# Reading the interface of a SpoVG minibinder

Target, the putative septation protein SpoVG: MVEITEVRIYKMENSGNLKAYATVTLDESYAVHGLKVLEGEKGLWVSMPATKSKKTGEFKDVFHPISPEAREGLVAAVLLKYGDDGVGEAS

Starting binder, 90 residues: SNKERARVERDIEIGEEILEAAIALLDRAERAIKNGDKRAMRRAARRLRRLERMLRRLIAAKSKDQEVQALRRFAKKILRETRRKLRAAQ

Co-folded model of the target and the binder:
């Protein structure tokens, strides 16, 4: 089972719905960039890393959890770190 | 105006792209420094210069939009921190 061994949060100031960027480290071995913490109608949620299609302008995930347990773990780790810390660059 | 709104939306997209890349670069630079990986540090320095140029162009547009200004400020902060760390580790 892959372990989330570090989460870094980069909080925006004076921003709209985009609240933070996040980087996660898996098994001390793989870094995933481009996660975002967003505020929506139902509260905070975590956006997966995505790329924008030049042709259609649509976003496609390049990394995402494929099981409910993996999704819950990733989202919880990111949101927990978001709530506990300020600027993640110093940690 | 519709033309001004379109410019702001484009600048927001550019600012978000620069900021996301800047955050990824800071993380890569920190790991390269921790590992003593001089080749990765040089690659990070090259990418830093590219992102700094992109940010300067966005700043030169002189947008009064608060979201664009916030993106510029935060990207600038991240890139300055990256430069500081790479220089200190030389």
């Amino acid at each position: 089972m892959v372990e989330i061994t570090e989460v870094r949060i980069y909080k925006m100031e004076n921003s709209g719905n985009l609240k933070a960027y996040a980087t996660v480290t898996l098994d001390e071995s793989y870094a995933v960039h481009g996660l975002k913490v967003l505020e929506g109608e139902k509260g905070l949620w975590v956006s997966m890393p995505a790329t924008k299609s030049k042709k259609t302008g649509e976003f496609k995930d390049v990394f995402h959890p494929i099981s409910p347990e993996a999704r819950e773990g990733l989202v919880a780790a990111v949101l927990l770190k978001y709530g506990d810390d300020g600027v993640g660059e110093a940690s | 105006s519709n033309k001004e709104r379109a410019r702001v939306e484009r600048d927001i997209e550019i600012g978000e792209e620069i900021l996301e890349a800047a955050i990824a670069l800071l993380d890569r630079a920190e790991r390269a420094i921790k590992n003593g990986d001089k080749r990765a540090m040089r690659r990070a320095a090259r990418r830093l210069r590219r992102l700094e140029r992109m940010l300067r162009r966005l700043i030169a547009a002189k947008s009064k939009d608060q979201e664009v200004q916030a993106l510029r400020r935060f990207a600038k902060k991240i890139l300055r921190e990256t430069r500081r760390k790479l220089r200190a580790a030389q």

The binder's first and third helices lie against the target's strands and an adjoining loop. There the target offers Tyr10, Met12, Tyr21 and His33 for packing, along with charged Arg8, Lys36 and Lys52.

All structures and outcomes here are computed predictions, and none comes from an experiment. Each design mutates the best binder so far, called the reference, and is compared with it.

## 1. Positions 19, 27 and 73

With phenylalanine in place of Leu19, leucine in place of Asp27 and threonine in place of Arg73, the design ranks far worse. No reliable binding arrangement emerges. In the reference, Leu19 rests against target Met12 and Tyr21, and Asp27 pairs with target Arg8, so crowding or a lost salt bridge could be responsible.

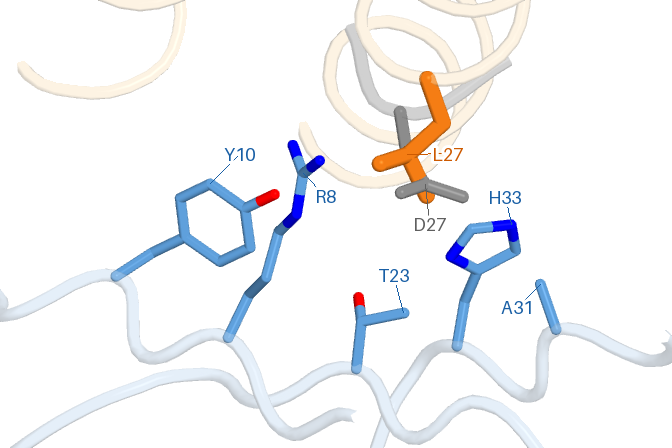
Leucine in place of Asp27 near target Arg8 and His33, with the old side chain gray, the new one orange and target residues blue. Each close-up shows one of several predicted models, with close polar atoms joined by dashes; only those that persist from model to model count as bonds in the text.

## 2. Positions 20 and 28

Valine in place of Glu20 and alanine in place of Arg28 leave the ranking about level, so the reference stays. Val20 keeps the contact with target Tyr21 and adds Gly34, while binder Glu16 gains a salt bridge to target Lys36. These additions bring no clear benefit.

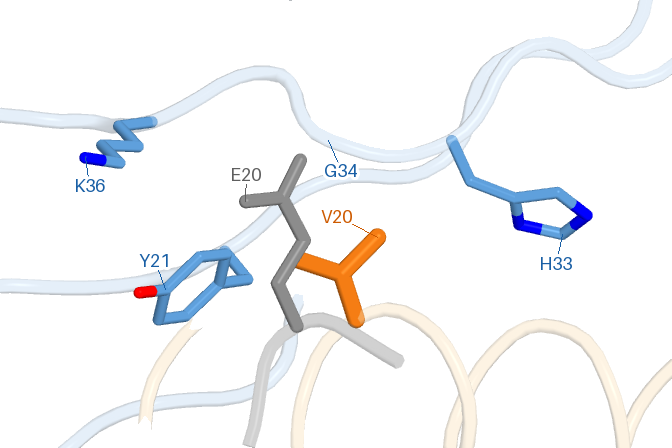
Valine in place of Glu20, beside target Tyr21, Gly34 and Lys36.

## 3. Positions 20, 24 and 30

Asparagine in place of Glu20, serine in place of Ala24 and histidine in place of Glu30 are together computed to be unfavorable. Ser24 still meets target His33, but Asn20 only grazes target Tyr21. Mostly neutral His30 loses the salt bridge to target Arg8. Either loss could matter.

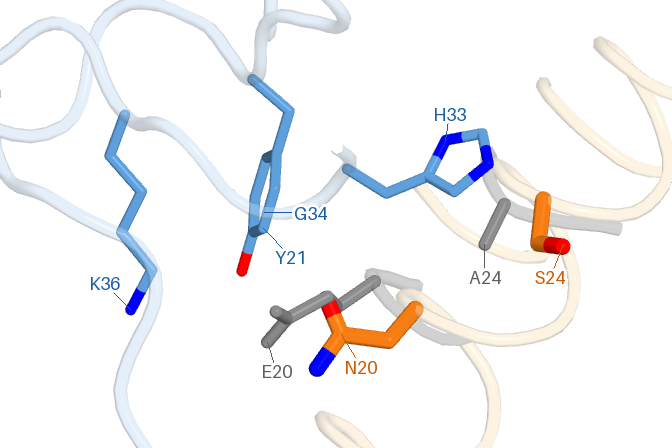
Asparagine in place of Glu20 and serine in place of Ala24, near target Tyr21 and His33.

## 4. Positions 20 and 74

Isoleucine in place of Glu20 and methionine in place of Phe74 are predicted to stabilize the complex greatly, and this becomes the reference. Ile20 lays a nonpolar side chain against target Tyr21 and Gly34. Met74 retains target Tyr10, Lys11 and Met12 and also reaches target Glu13. Binder Glu16 engages target Tyr21 and Lys36, while binder Asp27 loses its salt bridge. This comparison cannot separate the two mutations.

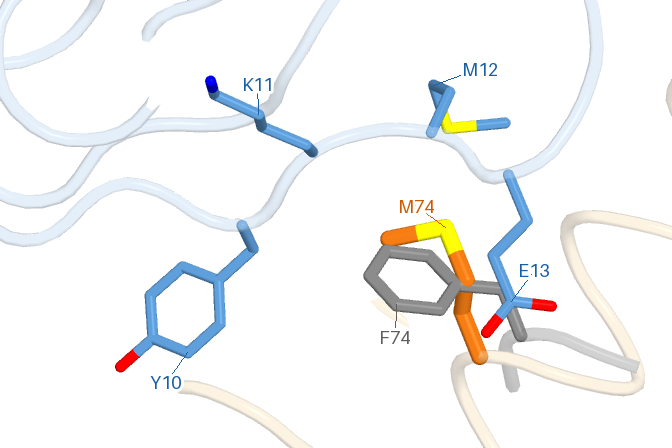
Methionine in place of Phe74, along target Tyr10 through Glu13.

## 5. Positions 19, 24 and 73

Arginine in place of Leu19, glutamine in place of Ala24 and asparagine in place of Arg73 rank far lower, with no dependable placement on the target. The original residues contact target Tyr21, His33 and Glu13, respectively. Larger polar groups may fit the two packing sites poorly, and asparagine cannot maintain Arg73's salt bridge.

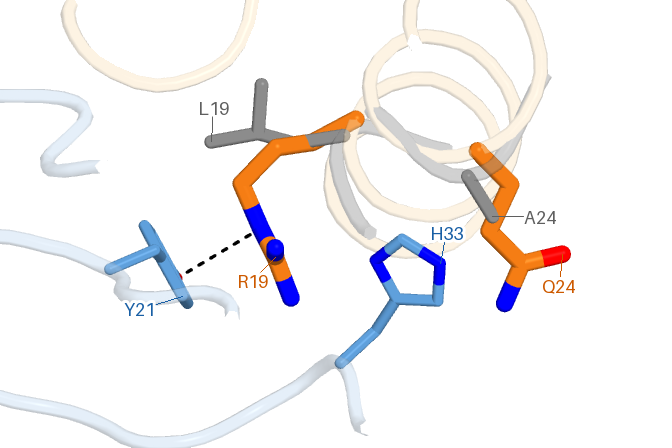
Arginine in place of Leu19 and glutamine in place of Ala24, with target Tyr21 and His33.

## 6. Positions 16, 20 and 23

Combining asparagine in place of Glu16, histidine in place of Ile20 and glutamate in place of Ile23 is computed to be highly unfavorable. The bound geometry is uncertain. Plausibly, the binder suffers from removing the charge paired with target Lys36 while putting polar groups where isoleucines cover target Tyr21 and Tyr10.

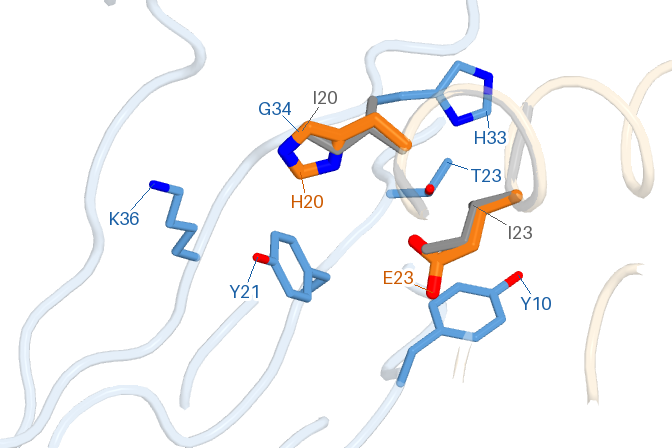
Glutamate in place of Ile23 and histidine in place of Ile20, overlaid on the reference pose near target Tyr10 and Tyr21.

## 7. Position 74

Restoring phenylalanine in place of Met74 ranks far worse. The ring contacts target Tyr10, Lys11 and Met12 but no longer Glu13. This single mutation shows that methionine matters in this reference, perhaps because its flexible chain follows the strand into the loop better than a rigid ring.

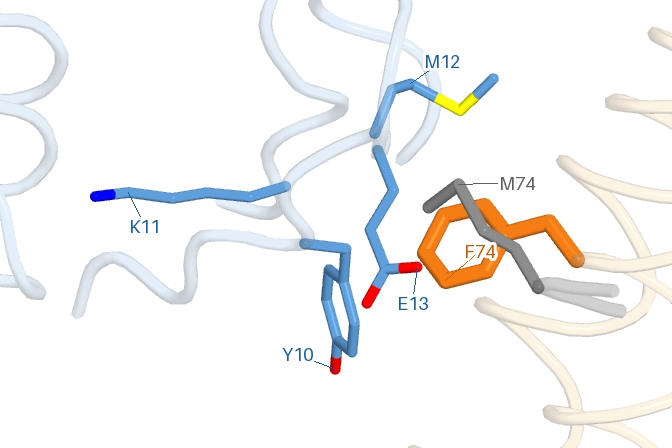
Phenylalanine in place of Met74, along target Tyr10 through Glu13.

## 8. Positions 30 and 71

Phenylalanine in place of Glu30 and glycine in place of Leu71 are predicted to destabilize the complex severely. The salt bridge to target Arg8 disappears, as does leucine's packing against target Met12 and Tyr21. Glycine may also loosen the third helix, but the individual costs are unresolved.

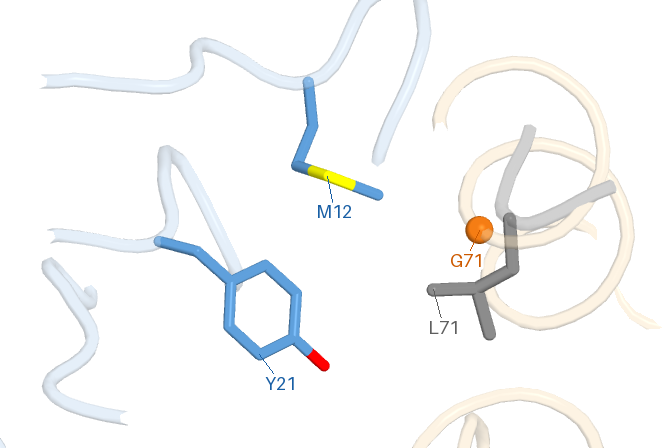
Glycine in place of Leu71, opposite target Met12 and Tyr21.

## 9. Positions 20 and 70

The design with threonine in place of Ile20 and valine in place of Ala70 ranks lower. Val70 adds contact with target Glu13, but Thr20 only brushes target Tyr21 and Gly34. Binder Glu16 and Leu71 also lose contact with that tyrosine, suggesting a cost to uncovering it.

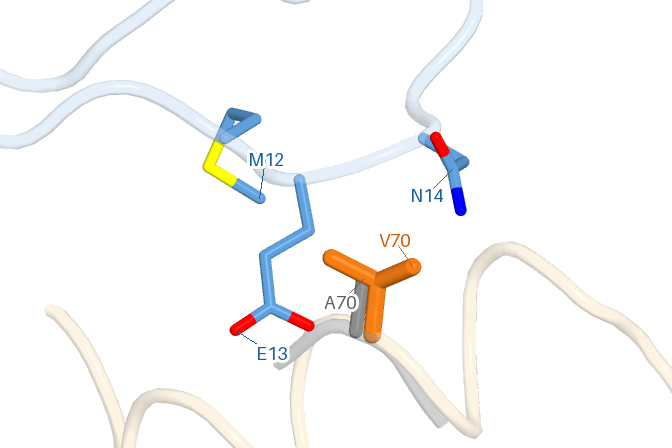
Valine in place of Ala70, near target Glu13 and Asn14.

## 10. Position 71

Tyrosine in place of Leu71 ranks about the same and is not kept. It preserves packing against target Met12 and Tyr21 and adds a hydrogen bond to the latter. That bond may merely repay the cost of taking a hydroxyl out of water.

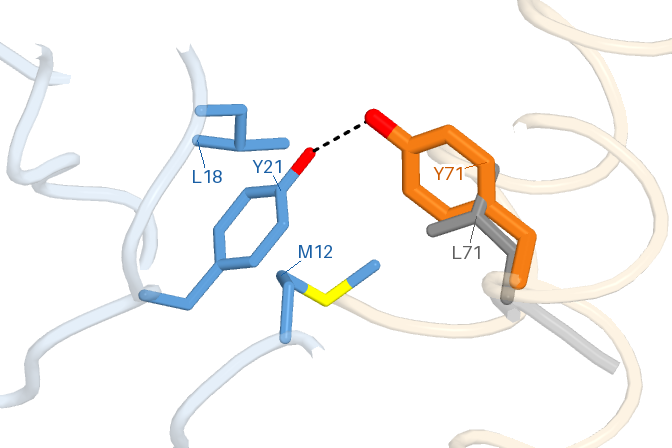
Tyrosine in place of Leu71, among target Met12, Leu18 and Tyr21.

## 11. Position 71

Tryptophan in place of Leu71 is computed to be unfavorable. It still meets target Met12 but trades packing against target Tyr21 for a hydrogen bond. Binder Ile78 also loses target Tyr10, so the bulky ring may shift the helix.

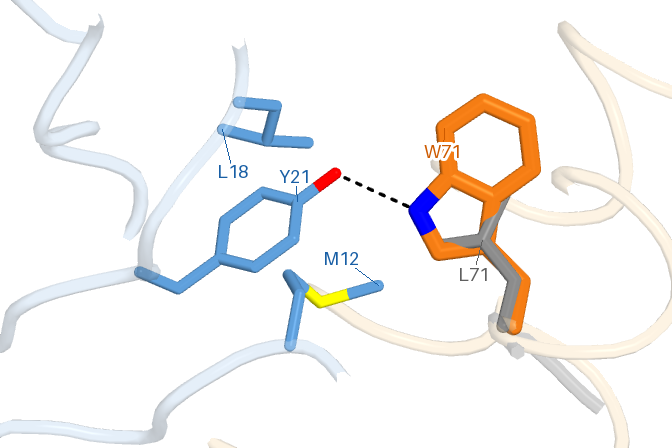
Tryptophan in place of Leu71, among target Met12, Leu18 and Tyr21.

## 12. Position 24

With leucine in place of Ala24, the design ranks worse. Both side chains sit against target His33, and the contacts do not explain the drop. There may be comfortable room only for a small residue.

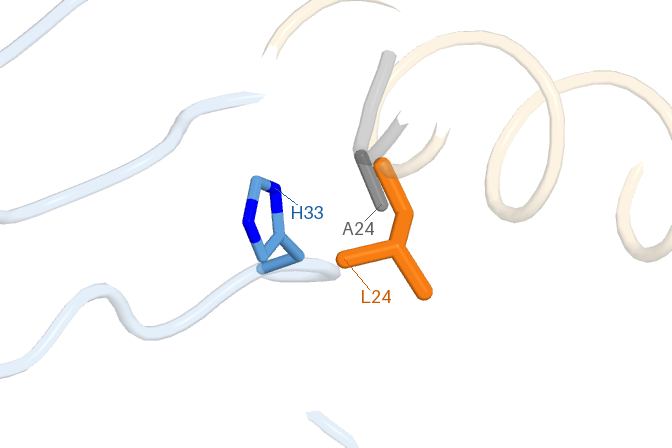
Leucine in place of Ala24, beside target His33.

## 13. Position 67

Leucine in place of Glu67 is predicted to stabilize the complex and is carried forward. Glutamate hardly reaches target Asn14 and Leu18, whereas leucine settles against Leu18, a hydrophobic pairing that likely helps. Binder Gln66 also gains a hydrogen bond to the backbone of target Asn14, although binder Arg73 loses its salt bridge.

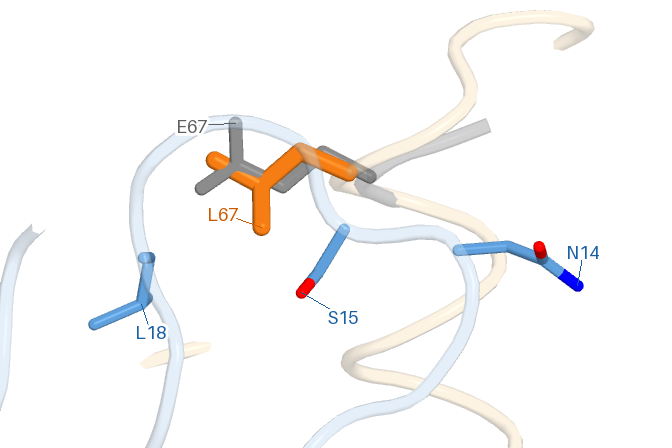
Leucine in place of Glu67, near target Asn14, Ser15 and Leu18.

## 14. Positions 16, 19 and 82

Aspartate in place of Glu16, valine in place of Leu19 and isoleucine in place of Thr82 rank higher, and all three join the reference. The shorter Asp16 keeps the hydrogen bond to target Tyr21 and the salt bridge to target Lys36. Val19 retains target Tyr21 but gives up Met12, and Ile82 makes no lasting target contact. The contacts leave this gain unexplained.

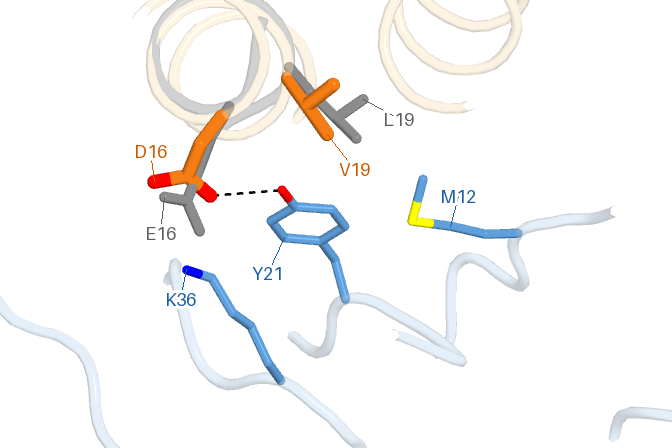
Aspartate in place of Glu16 and valine in place of Leu19, with target Met12, Tyr21 and Lys36.

## 15. Position 61

Glutamine in place of Ala61 is computed to be roughly neutral and is not retained. Neither residue engages the target from this spot on the second helix. A new hydrogen bond between binder Asp27 and target His33 makes no evident difference.

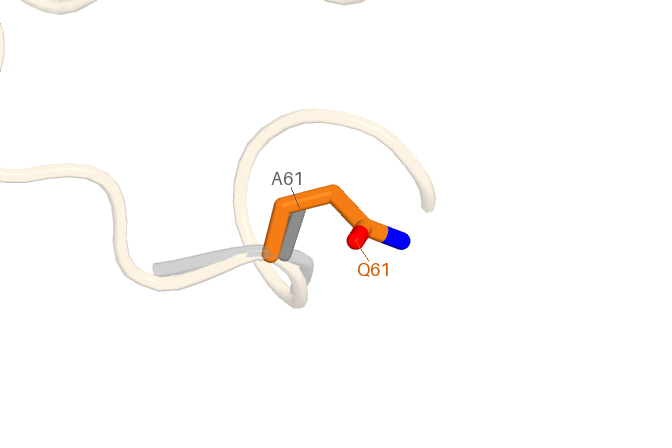
Glutamine in place of Ala61, with no target residue near enough to draw.

## 16. Position 71

Lysine in place of Leu71 leaves the rank essentially unchanged, and leucine stays. Packing against target Met12 and Tyr21 is lost, and the new positive charge lies near target Lys36. The contacts do not account for this tolerance, which suggests that Leu71's packing is dispensable here.

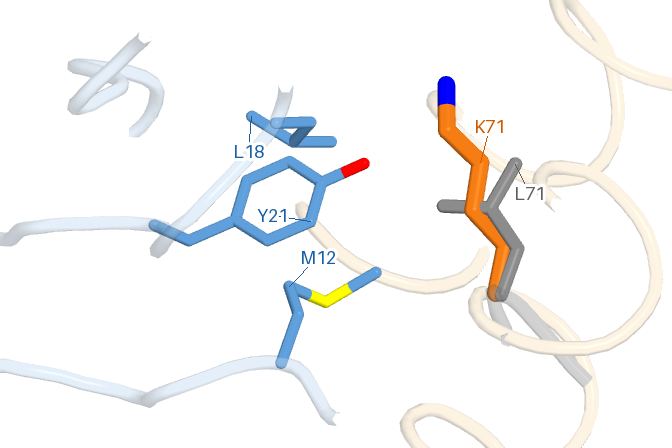
Lysine in place of Leu71, near target Met12, Leu18 and Tyr21.

## 17. Positions 16 and 67

Arginine in place of Asp16 and valine in place of Leu67 rank far lower. Arg16 loses the bonds to target Tyr21 and Lys36, and its reversed charge may repel that lysine. The shorter Val67 loses target Leu18 and only skims Ser15. Both changes could contribute.

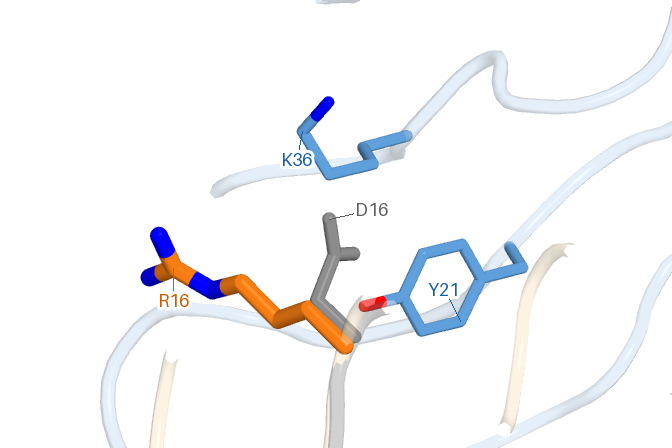
Arginine in place of Asp16, with target Tyr21 and Lys36.

## What the predictions favor

The best overall is design 14, which ranks far better than the start and has a confidently modelled interface. It carries Asp16, Val19, Ile20, Leu67, Met74 and Ile82.

Final binder: SNKERARVERDIEIGDEIVIAAIALLDRAERAIKNGDKRAMRRAARRLRRLERMLRRLIAAKSKDQLVQALRRMAKKILREIRRKLRAAQ

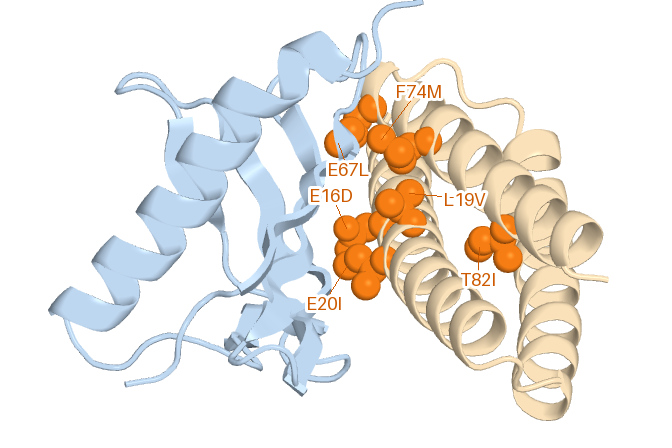
The final complex, with the target pale blue, the binder pale orange and side chains that differ from the start as orange spheres.

The clearest preferences, each supported by a single mutation, are flexible methionine at binder position 74 along target Tyr10 to Met12, leucine at 67 against target Leu18, and small alanine at 24 against target His33.

Combined mutations give less direct support to nonpolar side chains at binder positions 19, 20 and 23, covering target Tyr21 and Tyr10. They likewise favor acids at 16 and 30 on either side of that patch, paired with target Lys36 and Arg8. Binder position 71 is more permissive, accepting leucine, tyrosine or lysine.

The predictions disfavor phenylalanine at 74, leucine at 24 and tryptophan at 71, along with combinations that remove those two acids or put polar groups into the nonpolar patch. Extra contacts alone do not reliably improve predicted binding, so side chain size and charge need to suit each spot.